The target is the Retrotransposon Copia-like N-terminal domain-containing protein from Gossypium stocksii.

Target sequence: MTVKLDEKSFFQWQQHVRLIVEGSKLLGFLDGTLPTPSRFVAAPDGTLTSNPDASMFVQQDKLLVSWLLSTISTSLLSCFTIAKTAYDVWTIVNWLFAASTSTKVSRVRHELHSVQKGEVSV

Starting nanobody: QVQLVESGGGVVQPGRSLRLSCAASGSTSGIQIMGWYRQAPGKQRELVASILIRSGSTNYADSVKGRFTISRDNSKNTMYLQMNSLKPEDTAVYYCYAFAIDYDSDGYDSLENYWGQGTQVTVSS

Co-folded model of the target and the binder:
Amino acid sequence: MTVKLDEKSFFQWQQHVRLIVEGSKLLGFLDGTLPTPSRFVAAPDGTLTSNPDASMFVQQDKLLVSWLLSTISTSLLSCFTIAKTAYDVWTIVNWLFAASTSTKVSRVRHELHSVQKGEVSV
Amino acid sequence: QVQLVESGGGVVQPGRSLRLSCAASGSTSGIQIMGWYRQAPGKQRELVASILIRSGSTNYADSVKGRFTISRDNSKNTMYLQMNSLKPEDTAVYYCYAFAIDYDSDGYDSLENYWGQGTQVTVSS
């Protein structure tokens, strides 16, 4: 059973995701330790050509983003509208978790989550 | 550990501009998000603007959209808040904020919130 991320399941969700991505050798997309390949490489004649490793990286990252977002409850999806990469998604999740463990940051997150402004609904 | 030092606050007339600066020093390589919060007298601290360090994506409170711009100078570890068309309701103490992640290979990642001391912005005629 897949754990969905909501304000009460962060630790369980994070542990589940970490185990999956470690088993699939994808952790470097989340923590930024996997280097992004150059978009171009030198051909034998010295000209620049498209790097297939870069397109593979982008494809794998997009699949990981799609999967991560599918595990996030609809109530929290608006917090991820600015995320472009799996790294961004993971960063925002950790930020929301850290916010939930601090009185000041927990109040700000509660206001964003429970207030019915457009930011919460988007 | 990270130290955040704000500057650029002051007293200005409505309609004028100010630029806040925040210099980050110490173990800054782990910083993933930076931003500005503000707290007016008798009110709770609120997020004004934030920036995701790696992607550069920005977010703003509705009350400041179109008037404030967050930016960052990567070479100087400095973040800025350009505040244009200032209004009396922008009067507050503005705090620089940073969120850092120290990834551990054994999965015991550290999550840290850092705050500056605050700089006063007063908009009054």
């Amino acid at each position: 059973m897949t754990v969905k991320l909501d304000e009460k399941s962060f630790f369980q969700w994070q542990q589940h995701v970490r185990l999956i991505v470690e088993g699939s050798k994808l952790l470097g997309f989340l923590d930024g330790t996997l280097p992004t390949p150059s978009r171009f490489v030198a051909a034998p004649d010295g000209t620049l050509t498209s790097n297939p490793d870069a397109s593979m990286f982008v494809q794998q990252d997009k699949l990981l983003v799609s999967w991560l977002l599918s595990t996030i409850s609809t109530s929290l999806l608006s917090c991820f509208t600015i995320a472009k990469t799996a790294y961004d998604v993971w960063t925002i999740v950790n930020w929301l978790f850290a916010a939930s463990t601090s009185t000041k940051v927990s109040r700000v997150r509660h206001e964003l989550h429970s207030v019915q402004k457009g930011e919460v609904s988007v | 550990q990270v130290q955040l030092v704000e500057s650029g606050g002051g007293v200005v007339q409505p309609g004028r501009s100010l630029r806040l600066s925040c210099a980050a020093s110490g173990s800054t390589s782990g910083i993933q998000i930076m931003g500005w919060y503000r707290q007016a007298p008798g009110k709770q601290r609120e997020l004004v603007a934030s920036i995701l360090i790696r992607s550069g994506s920005t977010n703003y409170a509705d009350s400041v959209k179109g008037r404030f711009t967050i930016s960052r100078d990567n070479s100087k570890n400095t973040m800025y808040l350009q505040m244009n068309s200032l209004k009396p309701e922008d009067t507050a103490v503005y705090y620089c904020y940073a969120f850092a992640i120290d990834y551990d290979s054994d999965g015991y990642d550290s999550l840290e919130n850092y705050w500056g001391q605050g700089t006063q912005v007063t908009v009054s005629s």

Every structure and binding effect described here is computed rather than measured.

The first mutant, p.Asp109Tyr in CDR3 (numbering is sequential along each chain), is more likely to bind, by the model, and becomes the running best. The aspartate forms a salt bridge with target Arg18. Tyrosine gives that up, but hydrogen-bonds to target Gln14 and Asn94 and rests against both and Trp90. A ring with a polar tip probably suits this partly aromatic, partly polar patch. Target Arg18 finds a new partner in the backbone of binder Gly107.

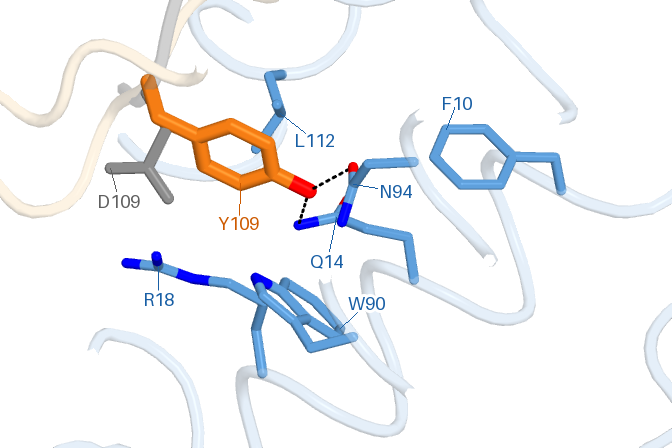
Close-up of p.Asp109Tyr, the old binder laid onto the new pose, with the old side chain gray, the new one orange and target residues including Gln14, Arg18, Trp90 and Asn94 blue. Dashes in these pictures mark polar contacts in a single prediction; the description keeps to bonds found in a majority of the models.

With p.Phe99Trp/p.Asp106Glu, both in CDR3, predicted affinity decreases. Binder Phe99 lies against the target helix at Asn94, Trp95 and Ala98, and tryptophan loses Ala98. The pose shifts, and binder Gln32 switches its hydrogen bond from target Thr91 to Tyr87. Position 106 makes no lasting contact either way. The larger ring may disturb the fit, but the edits are not separated here.

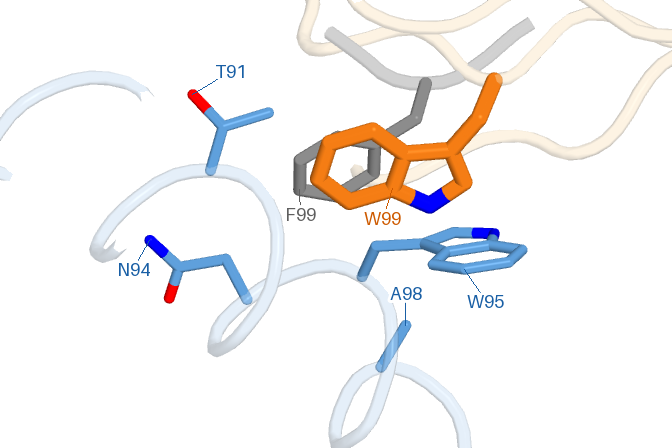
The p.Phe99Trp edit beside target Thr91, Asn94, Trp95 and Ala98.

The CDR3 edit p.Leu111Arg is predicted to be harmless but no improvement, so leucine stays. Arginine keeps leucine's contacts with target Asn94 and Ala98, reaches Phe10 and Ser102, and hydrogen-bonds to Thr101. The cost of immobilizing and partly desolvating a long, charged side chain may cancel those gains.

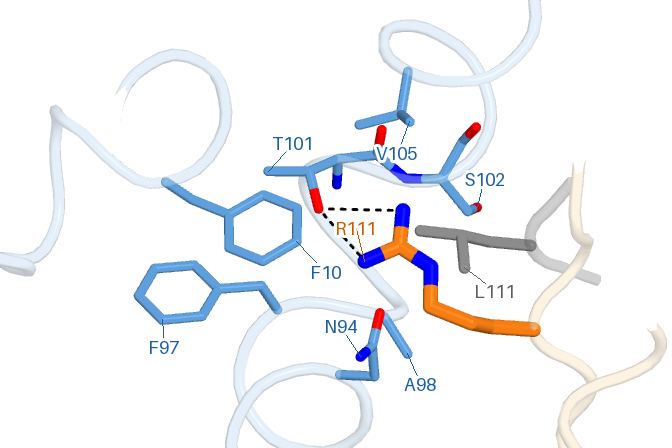
The p.Leu111Arg edit with target Phe10, Asn94, Ala98, Thr101 and Ser102.

For p.Phe99Gly, the predicted effect is strongly negative. Glycine removes the ring that covers target Asn94, Trp95 and Ala98, and the nanobody can no longer be placed reliably. A gap in the middle of the interface, perhaps with a looser backbone, is the likely cause.

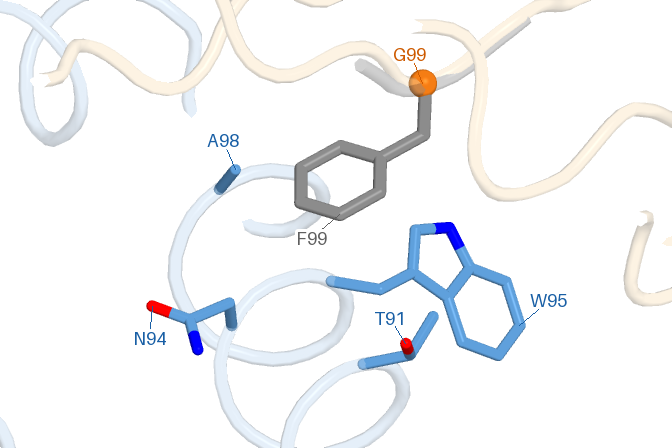
The p.Phe99Gly edit laid onto the earlier pose, near target Asn94, Trp95 and Ala98.

The CDR3 pair p.Gly107Asn/p.Leu111Met lowers predicted affinity. Methionine touches target Asn94 and Ala98 as leucine does, whereas asparagine loses glycine's backbone hydrogen bond to target Arg18. Glycine may permit a loop shape that asparagine disfavors, although either edit could be responsible.

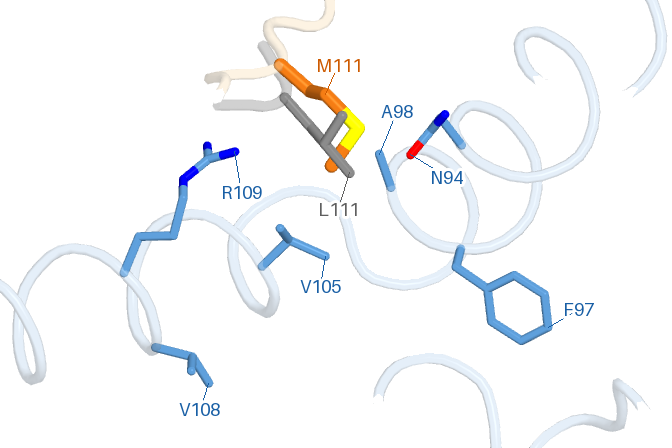
The p.Leu111Met edit with target Asn94, Phe97 and Ala98.

In CDR2, p.Leu52Lys is predicted to be very harmful. Leucine nestles against target Ile82, Asp88 and Ile92, and with lysine no dependable pose emerges. The nearby aspartate might look like a partner for a positive charge, but the isoleucines probably make this site too hydrophobic for one.

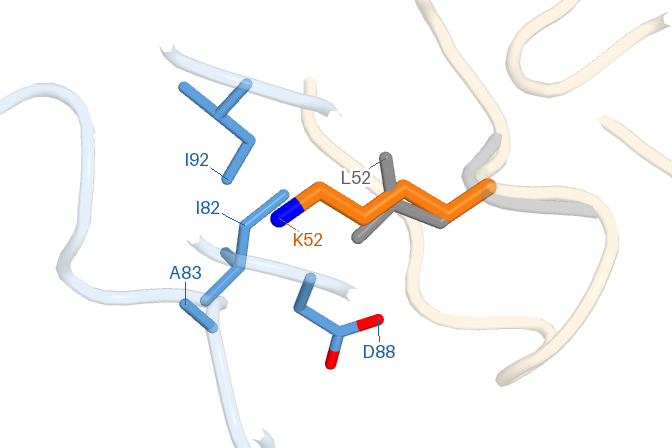
The p.Leu52Lys edit laid onto the earlier pose, among target Ile82, Asp88 and Ile92.

The CDR1 mutant p.Ile33Ala is far less likely to bind, by the model. Isoleucine spans target Thr91 and Trp95, a helical turn apart, while alanine reaches only Trp95. The nanobody shifts, and binder Gly107 loses its bond to target Arg18. The branched side chain appears to help seat the binder on the helix.

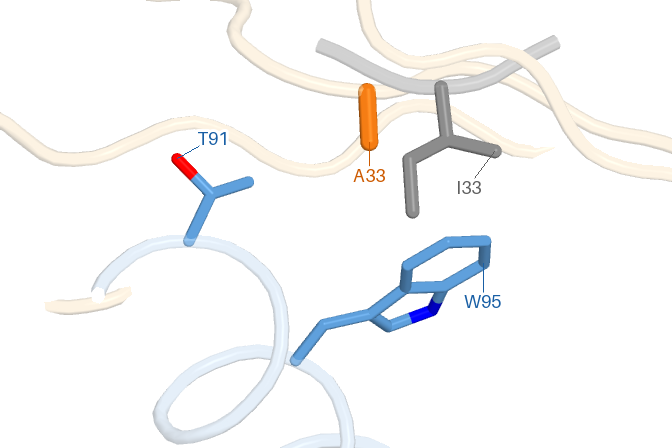
The p.Ile33Ala edit against target Thr91 and Trp95.

Predicted affinity decreases sharply with p.Leu52Lys/p.Leu111Ile. The original leucines meet the target around Ile82 and Ala98 respectively, and the mutant has no trustworthy pose. Lysine alone already has this effect, so all we learn about isoleucine is that it does not rescue it.

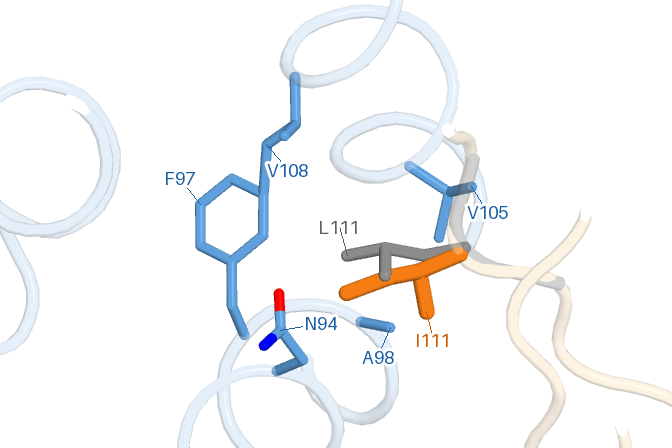
The p.Leu111Ile edit laid onto the earlier pose, near target Asn94, Phe97 and Ala98.

With p.Asp106Gln, predicted affinity is essentially unchanged, and the running best stands. Neither side chain holds a steady contact with the target, which suggests that the charge at this CDR3 position matters little.

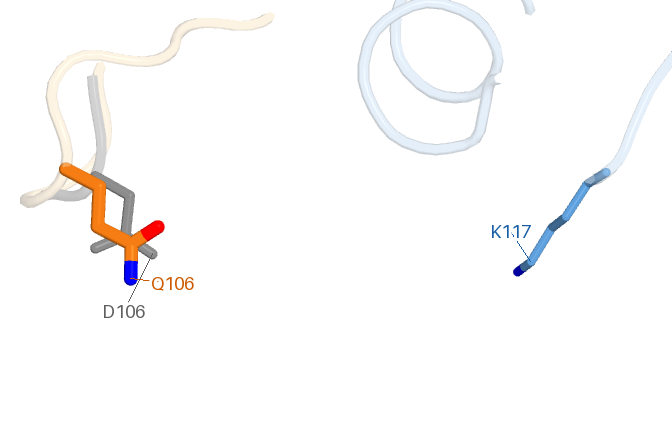
The p.Asp106Gln edit with target Lys117.

The predicted effect of p.Leu52Arg is strongly negative. Leucine's fit against target Ile82, Asp88 and Ile92 again gives way to an uncertain placement. Arginine and lysine agree, strengthening the inference that a long, positively charged side chain does not suit this patch.

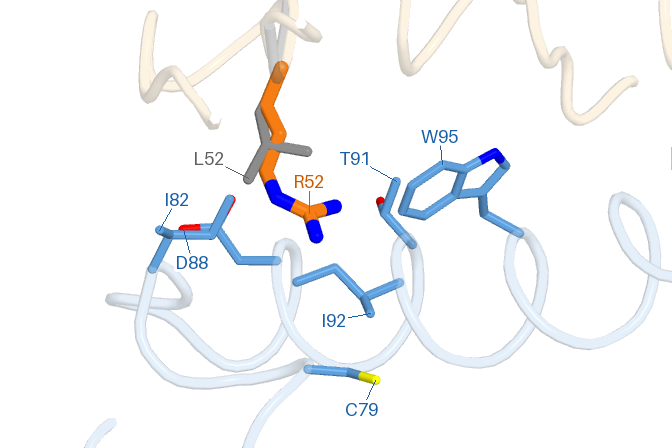
The p.Leu52Arg edit laid onto the earlier pose, with target Ile82, Asp88 and Ile92.

In CDR3, p.Tyr97Ile/p.Tyr108Gln makes the nanobody much less likely to bind, by the model. Binder Tyr97 leans on target Trp95 and hydrogen-bonds to it, while binder Tyr108 touches target His113. Without these rings there is no reliable pose. Losing the grip on Trp95 is a plausible cause, but neither edit is tried alone.

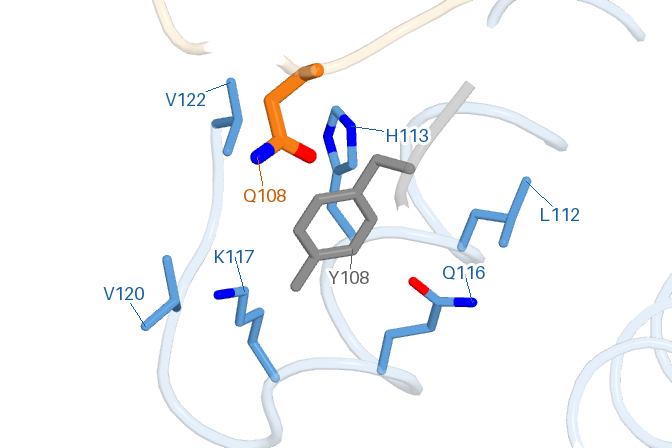
The p.Tyr108Gln edit laid onto the earlier pose, near target His113, Gln116 and Lys117.

The CDR2 charge reversal p.Arg54Glu is predicted to be very harmful. Arginine lies along target Tyr87 and Gly32 and hydrogen-bonds to that glycine's backbone; the mutant cannot be placed with confidence. Glutamate is shorter, cannot donate such a bond, and may be repelled by target Asp31 and Asp88.

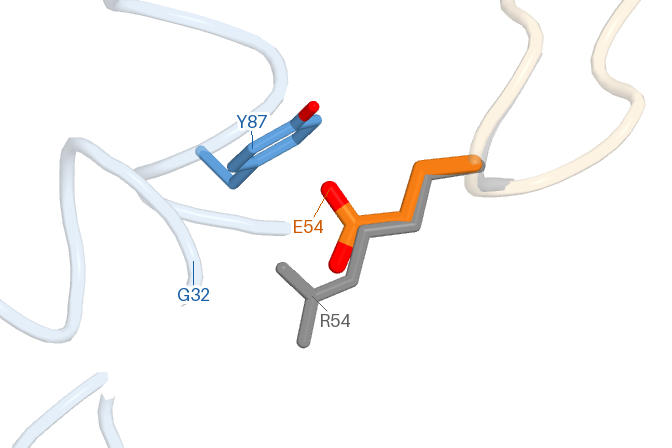
The p.Arg54Glu edit laid onto the earlier pose, beside target Gly32 and Tyr87.

Adding a hydroxyl through p.Phe99Tyr decreases predicted affinity. Tyrosine gains hydrogen bonds to the target backbone at Asn94 and Trp95, but loses phenylalanine's packing against Asn94 and Ala98. The pose moves, and binder Leu47 and Ile101 lose contacts too. The new bonds apparently do not repay the lost fit.

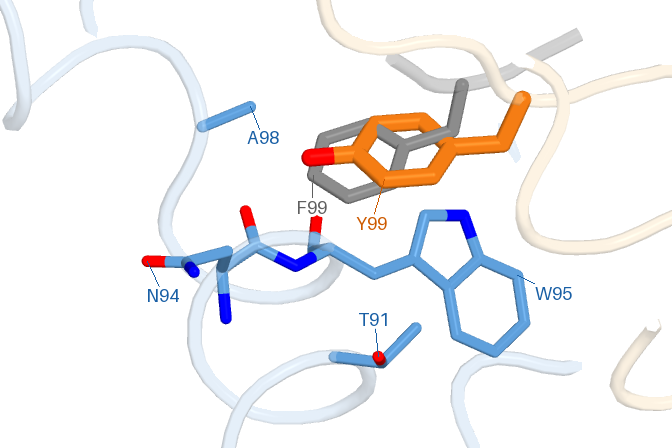
The p.Phe99Tyr edit with target Thr91, Asn94, Trp95 and Ala98.

A large decrease in predicted affinity follows p.Tyr103Arg in CDR3. Tyrosine touches target Asp31 and hydrogen-bonds to Trp90. Arginine could in principle pair with that aspartate, yet it finds no stable partner and the pose shifts. The rigid ring seems to help hold this stretch of loop on the target.

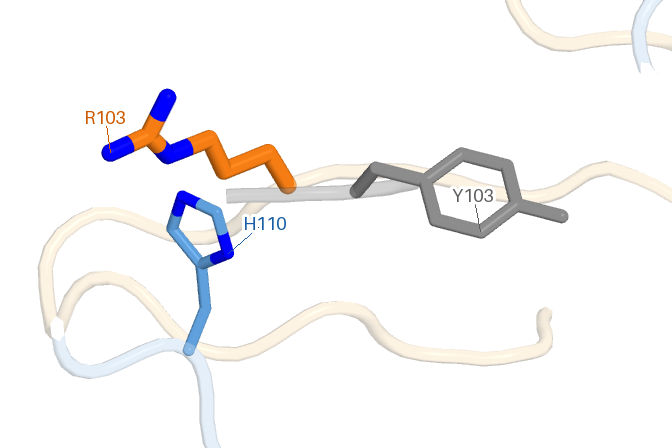
The p.Tyr103Arg edit, the old binder laid onto the new pose, with target His110.

The CDR3 mutant p.Tyr109Phe/p.Asn113His has a negative predicted effect. Phenylalanine lacks the hydroxyl for bonding to target Gln14 and Asn94, and in a shifted pose it touches only Gln14. Histidine rests on target Ala98, which asparagine merely grazes. This hints that the hydroxyl matters, though the histidine's share is unknown.

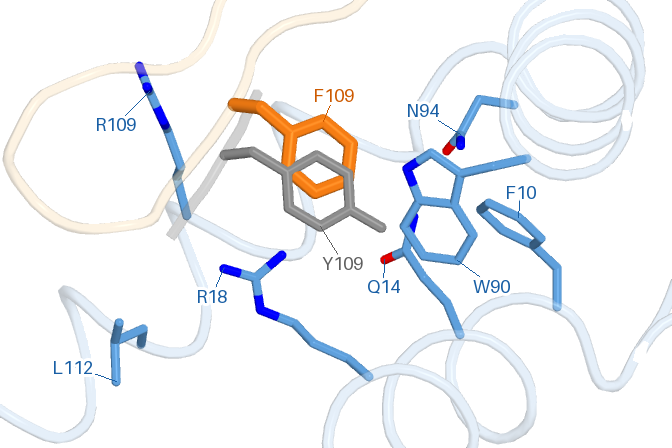
The p.Tyr109Phe edit with target Gln14, Arg18, Trp90 and Asn94.

With p.Gln32Ala/p.Phe99Trp, predicted affinity increases, and both edits join the running best. In CDR1, glutamine touches target Tyr87 and hydrogen-bonds to Thr91, whereas alanine only brushes them. Tryptophan again keeps target Asn94 and Trp95 and loses Ala98. As the pose shifts, binder Asn59 meets target Ile82, and binder Tyr109 trades packing on target Trp90 for Ala98. The same tryptophan fares worse alongside p.Asp106Glu, so a smaller residue at 32 may let the nanobody settle around the larger ring. The alanine might also help by itself; no mutant tests that.

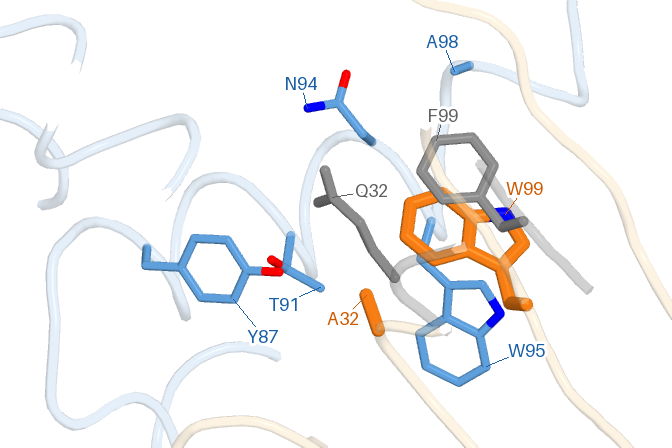
The p.Gln32Ala/p.Phe99Trp edits with target Tyr87, Thr91, Asn94, Trp95 and Ala98.

The CDR3 edit p.Ser110Pro is predicted to be helpful and is carried forward. Neither serine nor proline keeps contact with the target, so the effect looks indirect. The pose adjusts: binder Tyr103 gains target Tyr87 and moves its hydrogen bond from Trp90 to Thr91, while binder Tyr109 bonds to target Arg18 in place of Gln14. Proline restricts the backbone and may hold these tyrosines in a more useful arrangement.

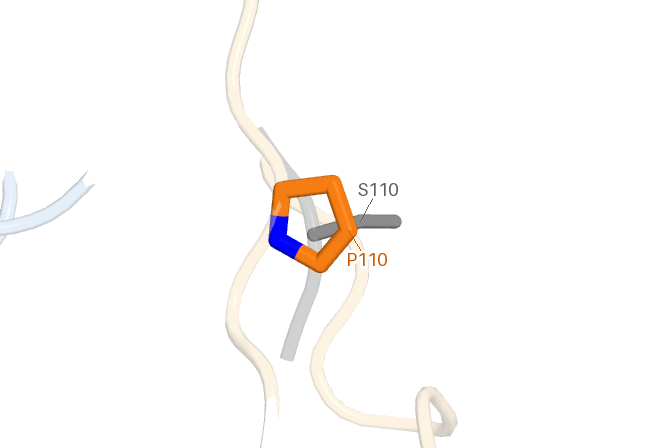
The p.Ser110Pro edit, with no target residue close enough to be drawn.

The mutant p.Arg54Phe/p.Tyr108Leu is far less likely to bind, by the model, than the running best. Binder Arg54 still holds target Gly32 and Tyr87 beforehand, while binder Tyr108 now has no lasting contact; afterward, no convincing pose remains. Like glutamate, phenylalanine cannot donate arginine's hydrogen bond, which may explain the loss, though a role for Tyr108 in shaping CDR3 cannot be excluded.

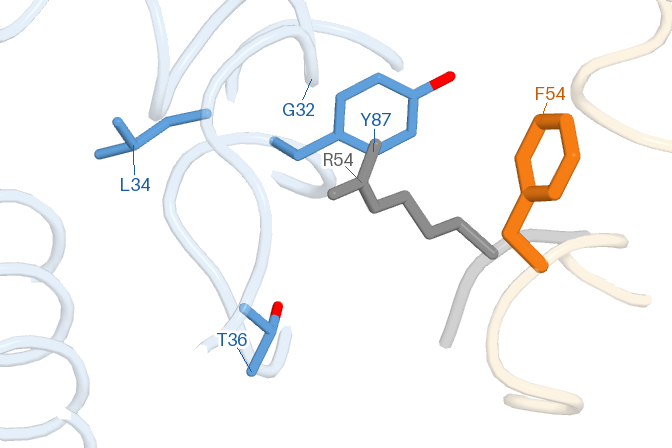
The p.Arg54Phe edit laid onto the earlier pose, near target Gly32, Leu34, Thr36 and Tyr87.

The best design overall carries p.Gln32Ala/p.Phe99Trp/p.Asp109Tyr/p.Ser110Pro. Its predicted affinity is far higher than the starting nanobody's, and its interface is modelled with confidence.

Final sequence: QVQLVESGGGVVQPGRSLRLSCAASGSTSGIAIMGWYRQAPGKQRELVASILIRSGSTNYADSVKGRFTISRDNSKNTMYLQMNSLKPEDTAVYYCYAWAIDYDSDGYYPLENYWGQGTQVTVSS

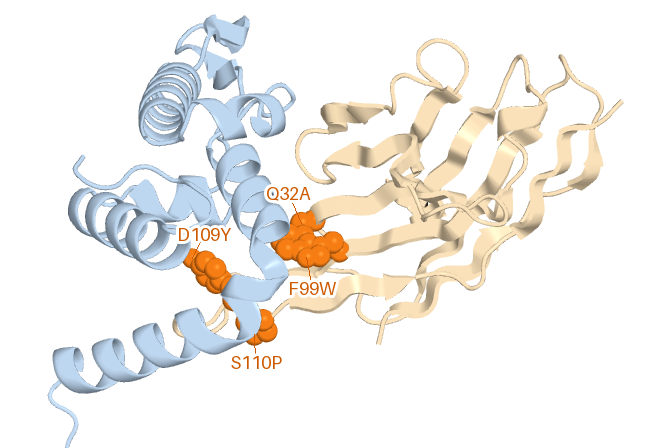
The whole final complex, target pale blue and binder pale orange, with the side chains that differ from the start as orange spheres.

The predictions favor a binder that covers the target helix from Tyr87 to Ala98 with hydrophobic and aromatic side chains. Around target Trp95, that means a branched Ile33, probably Tyr97, and a ring at binder position 99: phenylalanine, or tryptophan together with Ala32. Near target Trp90, they favor binder Tyr103 and Tyr109, which combine packing with hydrogen bonding and may be steadied by Pro110. In CDR2, they favor a nonpolar Leu52 against target Ile82 and Ile92, and binder Arg54 reaching the backbone of target Gly32. Binder Ser55 and Ser57 bond to target Asp88 and Ile82 respectively, but are never varied.

The changes to avoid, by the model, are a positive charge at binder position 52, glutamate or probably phenylalanine at 54, alanine at 33, glycine or tyrosine at 99, and arginine at 103. Binder positions 106 and 111 tolerate glutamine and arginine respectively, without gain. Added hydrogen bonds do not by themselves raise predicted affinity, and preserving the close fit along the helix appears to matter more.